# Reshaping a nanobody against a putative pre-16S rRNA nuclease

The starting design was a 123-residue nanobody set against helices and a strand of the putative pre-16S rRNA nuclease from Carboxydothermus hydrogenoformans. All structures and outcomes here were computed, and none was confirmed by experiment.

Target sequence: MKVLGLDVGDKKIGVALSDELGLTAQGLTVIYRTSLKKDLEEIKKIIDLHHVTEVVIGYPRNMNGTAGPRAELVKRFARELYKFTGIKPVFWDERLSTVEAEKLLISGDISRRKRKKVIDKLAATLILSGYLNYKSKN

Starting nanobody: EVQLVESGGGLVQPGRSLTLSCAASGFTFDNYLAGWYRQAPGKQRELVAAIGRVGTAYADSVKGRFTISRDNAKNSIYLQMNSLRPEDTALYYCAINKVRLEGDSIVISRAYWGQGTQVTVSS

This is the structural model for those sequences.
Amino acid sequence: MKVLGLDVGDKKIGVALSDELGLTAQGLTVIYRTSLKKDLEEIKKIIDLHHVTEVVIGYPRNMNGTAGPRAELVKRFARELYKFTGIKPVFWDERLSTVEAEKLLISGDISRRKRKKVIDKLAATLILSGYLNYKSKN
Amino acid sequence: EVQLVESGGGLVQPGRSLTLSCAASGFTFDNYLAGWYRQAPGKQRELVAAIGRVGTAYADSVKGRFTISRDNAKNSIYLQMNSLRPEDTALYYCAINKVRLEGDSIVISRAYWGQGTQVTVSS
Repeated sequence: MKVLGLDVGDKKIGVALSDELGLTAQGLTVIYRTSLKKDLEEIKKIIDLHHVTEVVIGYPRNMNGTAGPRAELVKRFARELYKFTGIKPVFWDERLSTVEAEKLLISGDISRRKRKKVIDKLAATLILSGYLNYKSKN
Repeated sequence: EVQLVESGGGLVQPGRSLTLSCAASGFTFDNYLAGWYRQAPGKQRELVAAIGRVGTAYADSVKGRFTISRDNAKNSIYLQMNSLRPEDTALYYCAINKVRLEGDSIVISRAYWGQGTQVTVSS
């Protein structure tokens, strides 16, 4: 049984997936958004193919820690995902920026093209990793 | 097997400094993410500072006051805490995640955790 991590953006949804035991978080794919219905159908396919039982969504906050306008858009997406899949998503507040994550996690010996593919999934991977660490400690 | 042992916590007055140490065994600092986390009573554990191969990152609440560093020869990670405040009071944990690149995806392993060291900042 696997956990799915989602980074919901305006144009893209980053997708990460755990192993069966929740010991690793790995970037899986990027969904290039077209419509809410089609986006949810792609996520449902991933859920079914990988036997996903839990979904975690990154929760954006303003710099002062309050919920911003993007948080409301993500909450709406989560409600529609729940209606469509039957899985109620969990929110996770990842504290690292994309720039910080890139500097911490990516070596300089990969090609520019490969680097971009890695970066596009990185936020979802961090969201999932943070959630898995929280679960294992508690 | 990776083992992490934190030390350096204690009771200090506001405005003072402490240095936390994390000694790692069964592990070398190649492809990794290491960090300090803290948990105050009744609160969730939060990231304080992280260090990877080439970069560092800090929680906004500690920027300018805390510095993470490492000593590869001693297989150790440090947190220098300056200008301590009562809100810094917490149990501080060291954590390490192994990180690798598989194809075009980063893989992050579940963290190894230390047992924690208590920092109390009080008049």

Numbering runs sequentially along each chain and follows no antibody scheme.

The binder's CDR3 loop supplied most of the interface. Its I108 and R110 paired backbones with target A25 and L23, while its I106 lay against target V118 and L122. Outside that loop, binder L33 and A50 met target L104, binder L47 covered target L96, and binder E46 formed a salt bridge with target R95.

## Trial 1: D104->L

Binder D104 rested against target K117 and held target K121 through a salt bridge and a backbone hydrogen bond. Leucine here was predicted to weaken binding. It kept the backbone bond and touched target K114, K117 and V118, but lost the salt bridge. A bulky hydrophobic group may have suited this lysine-rich patch poorly.

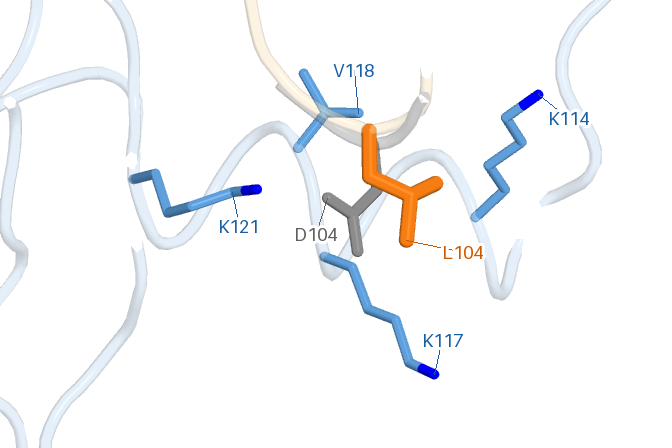
D104->L beside target K114, K117, V118 and K121, with the old side chain gray, the new one orange and target residues blue. Only one of the repeated predictions is pictured each time, with dashes for its possible hydrogen bonds; some don't hold up in repeat predictions, and the text doesn't count them.

## Trial 2: L101->F

In CDR3, L101 leaned on target K114. The phenylalanine variant's predicted engagement remained about steady, and the starting design was retained. The ring met target V118 instead, suggesting an even exchange of nonpolar contacts.

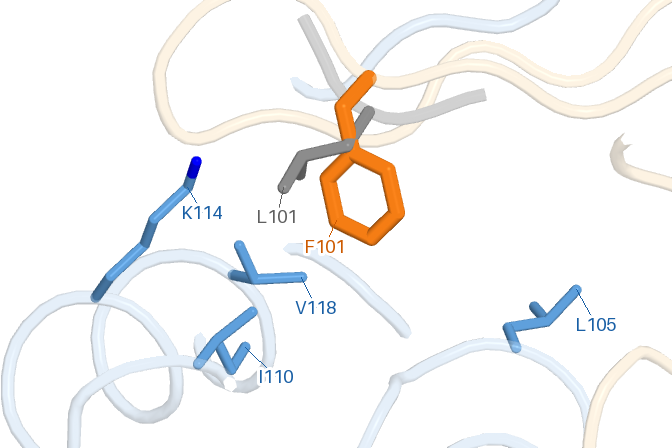
L101->F among target L105, I110, K114 and V118.

## Trial 3: G55->E, A57->K, D104->S and R110->N

In CDR2, G55 grazed target K103 and L104, and A57 touched target E100. In CDR3, D104 paired with target K121, and R110 lay along target L23 and S136. Together, the substitutions were a large loss for predicted binding. The binder could not be placed reliably, so no contacts explained the result.

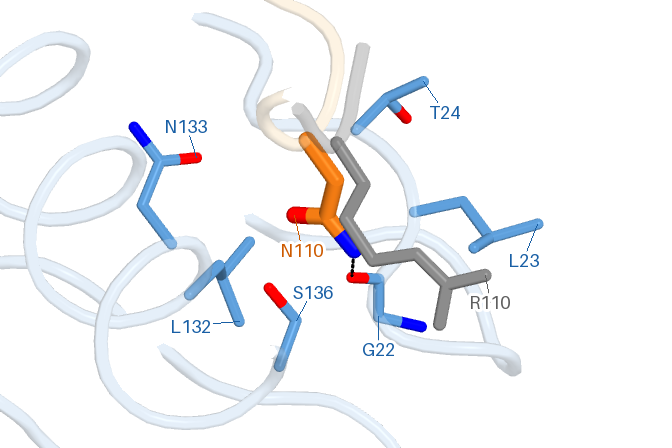
R110->N near target L23, N133 and S136.

## Trial 4: G55->F, L101->W, E102->N and R110->N

Binder G55 and R110 were changed again, along with L101, which touched target K114, and E102, which brushed target Q26. With these in place, the modelled binder fell far short of the best design so far, and its position was uncertain. Both this set and the previous one altered G55 and R110, but neither isolated a cause.

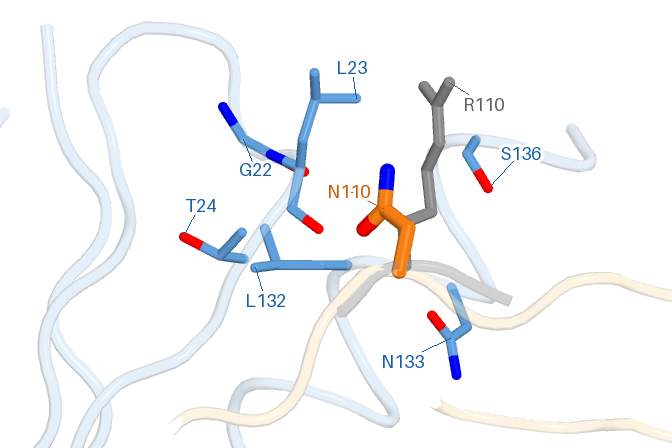
R110->N with target G22, L23, T24 and S136.

## Trial 5: L33->W, A57->H, D104->W and I108->N

L33 in CDR1 contacted target L104 and L105, and I108 in CDR3 nestled against target T125 and S129. Binder A57 and D104 met target E100 and K121, respectively. The set produced much looser predicted binding, with no dependable structure. Crowding by larger rings or loss of the hydrophobic isoleucine could have contributed.

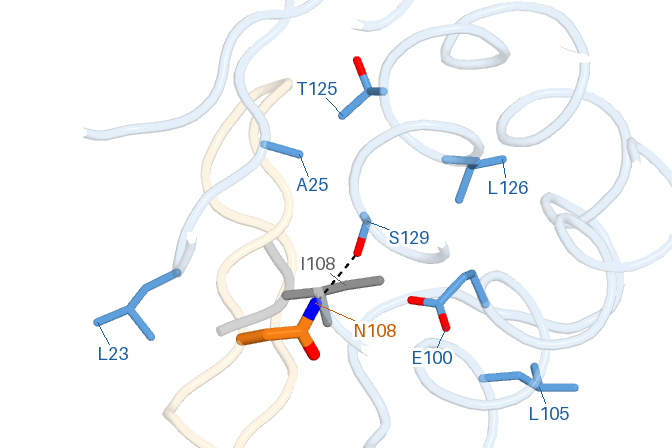
I108->N beside target A25, T125, L126 and S129.

## Trial 6: R53->N, E102->D, V107->I and S109->W

Binder V107 lay against target T24 and Q26. The other binder residues only skimmed the target: R53 at L104 and S107, E102 at Q26, and S109 at L23 and T24. The combination was predicted to strengthen binding slightly, and all four substitutions were carried forward.

Binder N53 made a backbone hydrogen bond with target L104, and binder W109 settled on target T24. In CDR3, I107 kept valine's partners, D102 stayed peripheral, and L101 gained target V118. The added bond and packing plausibly helped, though no single substitution could be credited.

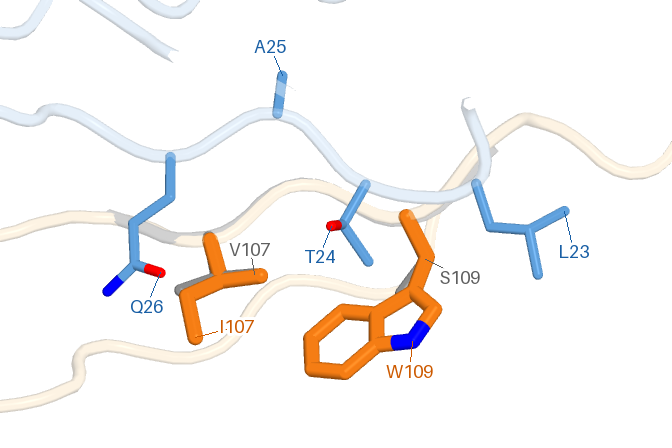
V107->I and S109->W along target L23 to Q26.

## Trial 7: G55->N

Binder G55 now shared a backbone hydrogen bond with target K103. The asparagine variant's predicted engagement faded sharply. N55 reached target S107 and D109 as the binder shifted, losing its framework contacts from E46 to target R95 and from L47 to target L96. Glycine's smallness or backbone freedom may have permitted the earlier seating.

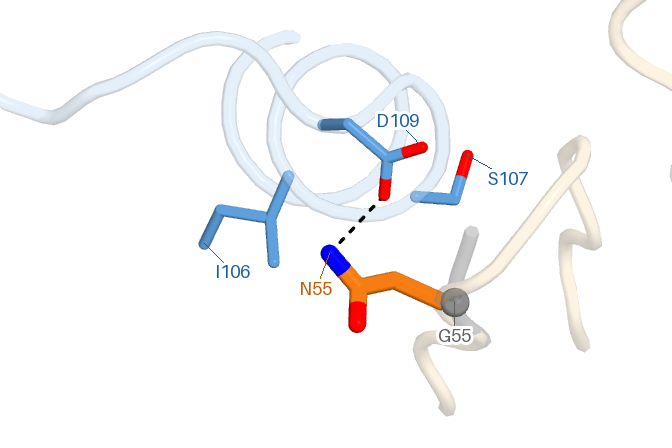
G55->N near target I106, S107 and D109, with the old binder laid onto the new pose.

## Trial 8: W109->H

Binder W109 rested on target T24. Histidine made little difference to predicted binding, so tryptophan stayed. The smaller ring still met T24. Binder I106 gained a backbone bond with target G27 while the salt bridge to target R95 disappeared, so gains and losses elsewhere perhaps cancelled.

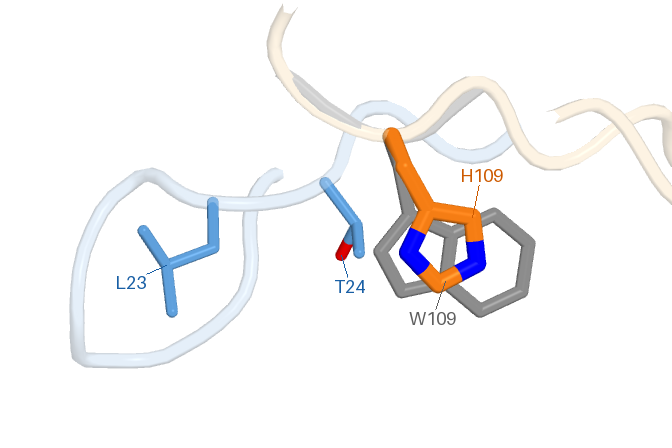
W109->H beside target L23 and T24.

## Trial 9: A50->M, L101->W, I106->N and A111->Q

A50 in CDR2 touched target L104. In CDR3, L101 and I106 both contacted target V118, and the A111 backbone bonded to target N133. With these substitutions, the binder was predicted to underperform the best design so far.

It sat differently, with M50 spanning target K103, L104 and S107, and W101 reaching target L105. Binder N106 and Q111 hydrogen-bonded to target K121 and S129, respectively. These gains may not have repaid the lost hydrophobic packing at target V118 and L122.

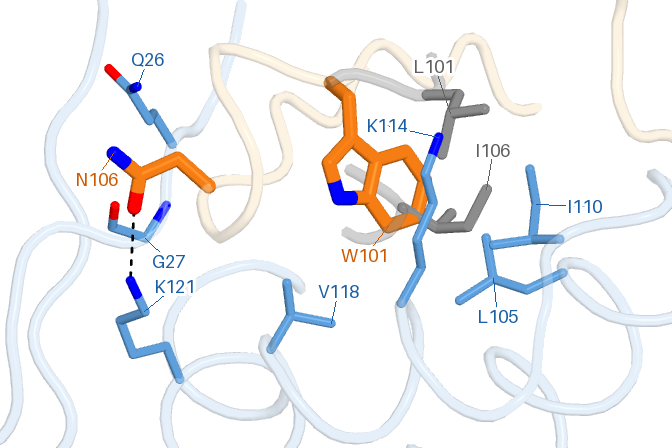
I106->N and L101->W near target L105, V118 and K121, with the old binder laid onto the new pose.

## Trial 10: I51->M, N53->F, A59->Y and I108->M

In CDR2, I51 brushed target L104, N53 bonded to that residue's backbone, and A59 had no lasting partner. Binder I108 touched target T125 and S129. The set produced looser predicted binding.

Binder F53 and M108 preserved their backbone bonds, though M108 exchanged target T125 for L126, and binder M51 and Y59 made only glancing contact. The salt bridge to target R95 vanished, and binder D60 approached the like-charged target E100, so poorer electrostatics may have contributed.

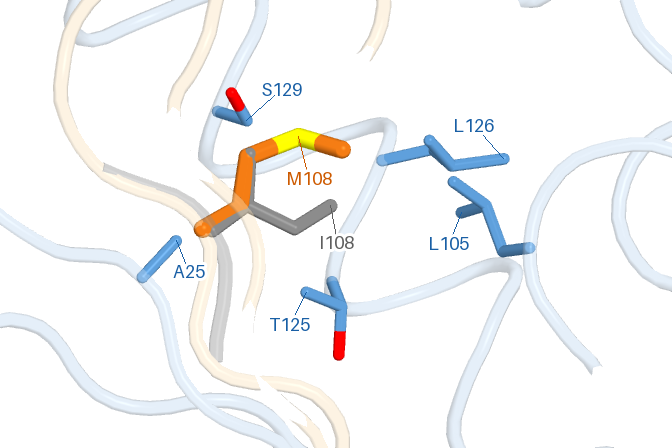
I108->M among target A25, T125, L126 and S129.

## Trial 11: N97->Q

N97, at the base of CDR3, scarcely reached target S129 and N133. Glutamine was predicted to strengthen binding and was carried forward. Q97 hydrogen-bonded to target S129, probably because the extra methylene brought its amide within range.

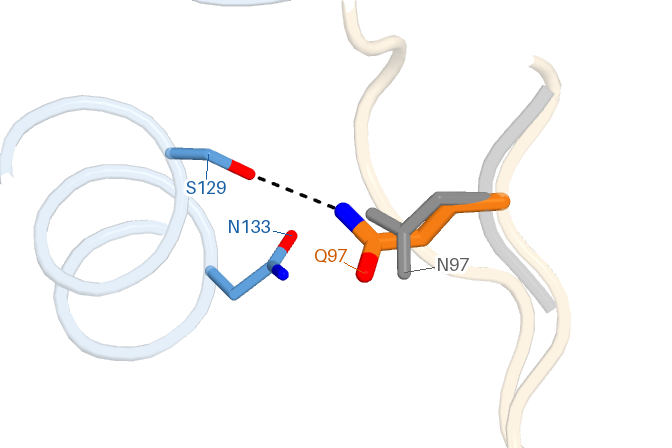
N97->Q facing target S129 and N133.

## Trial 12: G52->L

G52 in CDR2 made only faint contact with target L104. The leucine variant's predicted engagement intensified slightly, and it became the best design so far. Binder L52 packed against target L104, plausibly covering hydrophobic surface that glycine left open. Binder Y58 gained a backbone bond to target E100, but lost contacts with target K103 and L105 may have limited the benefit.

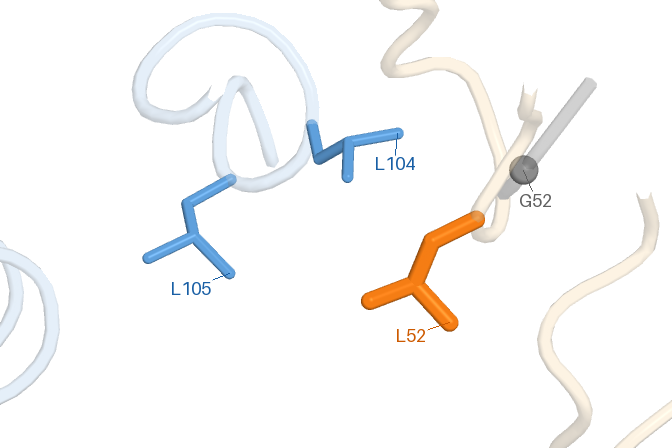
G52->L beside target L104 and L105.

## Trial 13: T56->Y

T56 in CDR2 skirted target E100, K103 and L104. Tyrosine was a slight loss for predicted binding and was not kept. The ring remained just as peripheral, and the contacts offered no clear explanation.

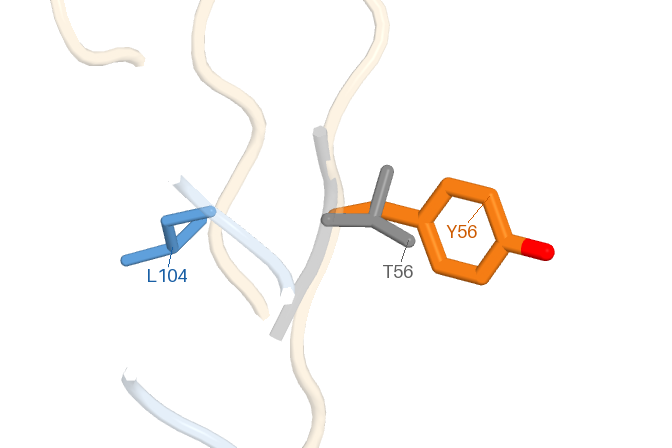
T56->Y near target L104.

## Trial 14: D104->G

By now binder D104 touched target K117 without its original salt bridge. With glycine in place, predicted binding roughly matched the best design so far, and aspartate stayed. The G104 backbone bonded to target K121. The acid seemed dispensable in this setting, suggesting that leucine's earlier penalty could have reflected its bulk.

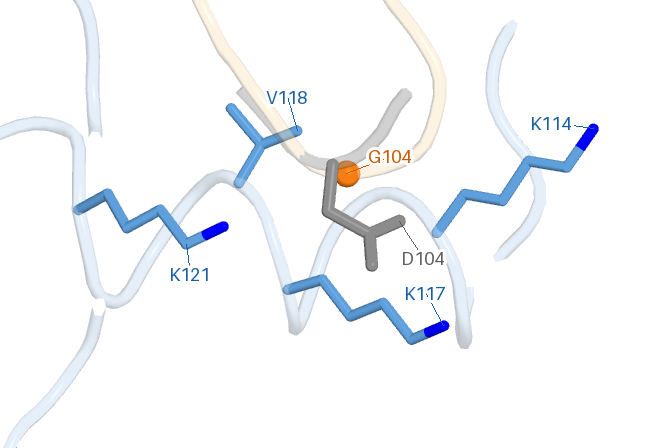
D104->G among target K114, K117, V118 and K121.

## The resulting design

The best design overall carried G52->L, R53->N, N97->Q, E102->D, V107->I and S109->W. Its predicted binding was far better than the starting design's, with a confidently modelled interface.

Final nanobody: EVQLVESGGGLVQPGRSLTLSCAASGFTFDNYLAGWYRQAPGKQRELVAAILNVGTAYADSVKGRFTISRDNAKNSIYLQMNSLRPEDTALYYCAIQKVRLDGDSIIIWRAYWGQGTQVTVSS

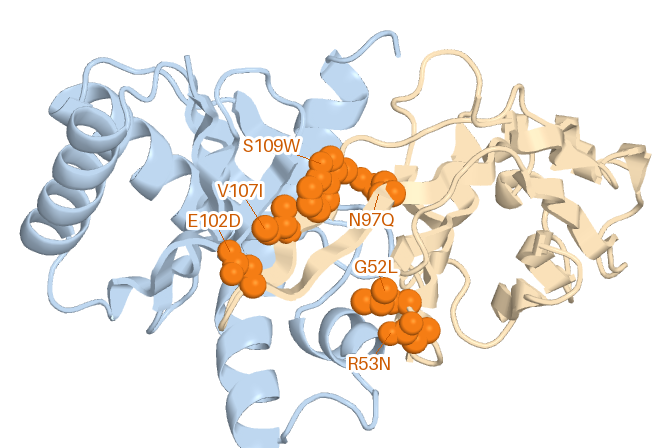
The whole final complex, with the target pale blue, the binder pale orange and side chains that differ from the start as orange spheres.

## What this target wants from a binder

The predictions favored a CDR3 whose backbone at 106, 108 and 110 paired with target G27, A25 and L23. Isoleucines at binder 106 to 108 supplied packing, and glutamine at 97 reached target S129. They also favored nonpolar binder residues at 33, 50 and 52 around target L104, with binder L47 on target L96 and binder E46 opposite target R95.

The binder tolerated phenylalanine at 101, glycine at 104 and histidine at 109. The predictions argued against replacing binder G55, against leucine at 104 and, mildly, against tyrosine at 56. Asparagine at 106, 108 or 110 appeared only in combinations that fared worse, so its own cost remained uncertain.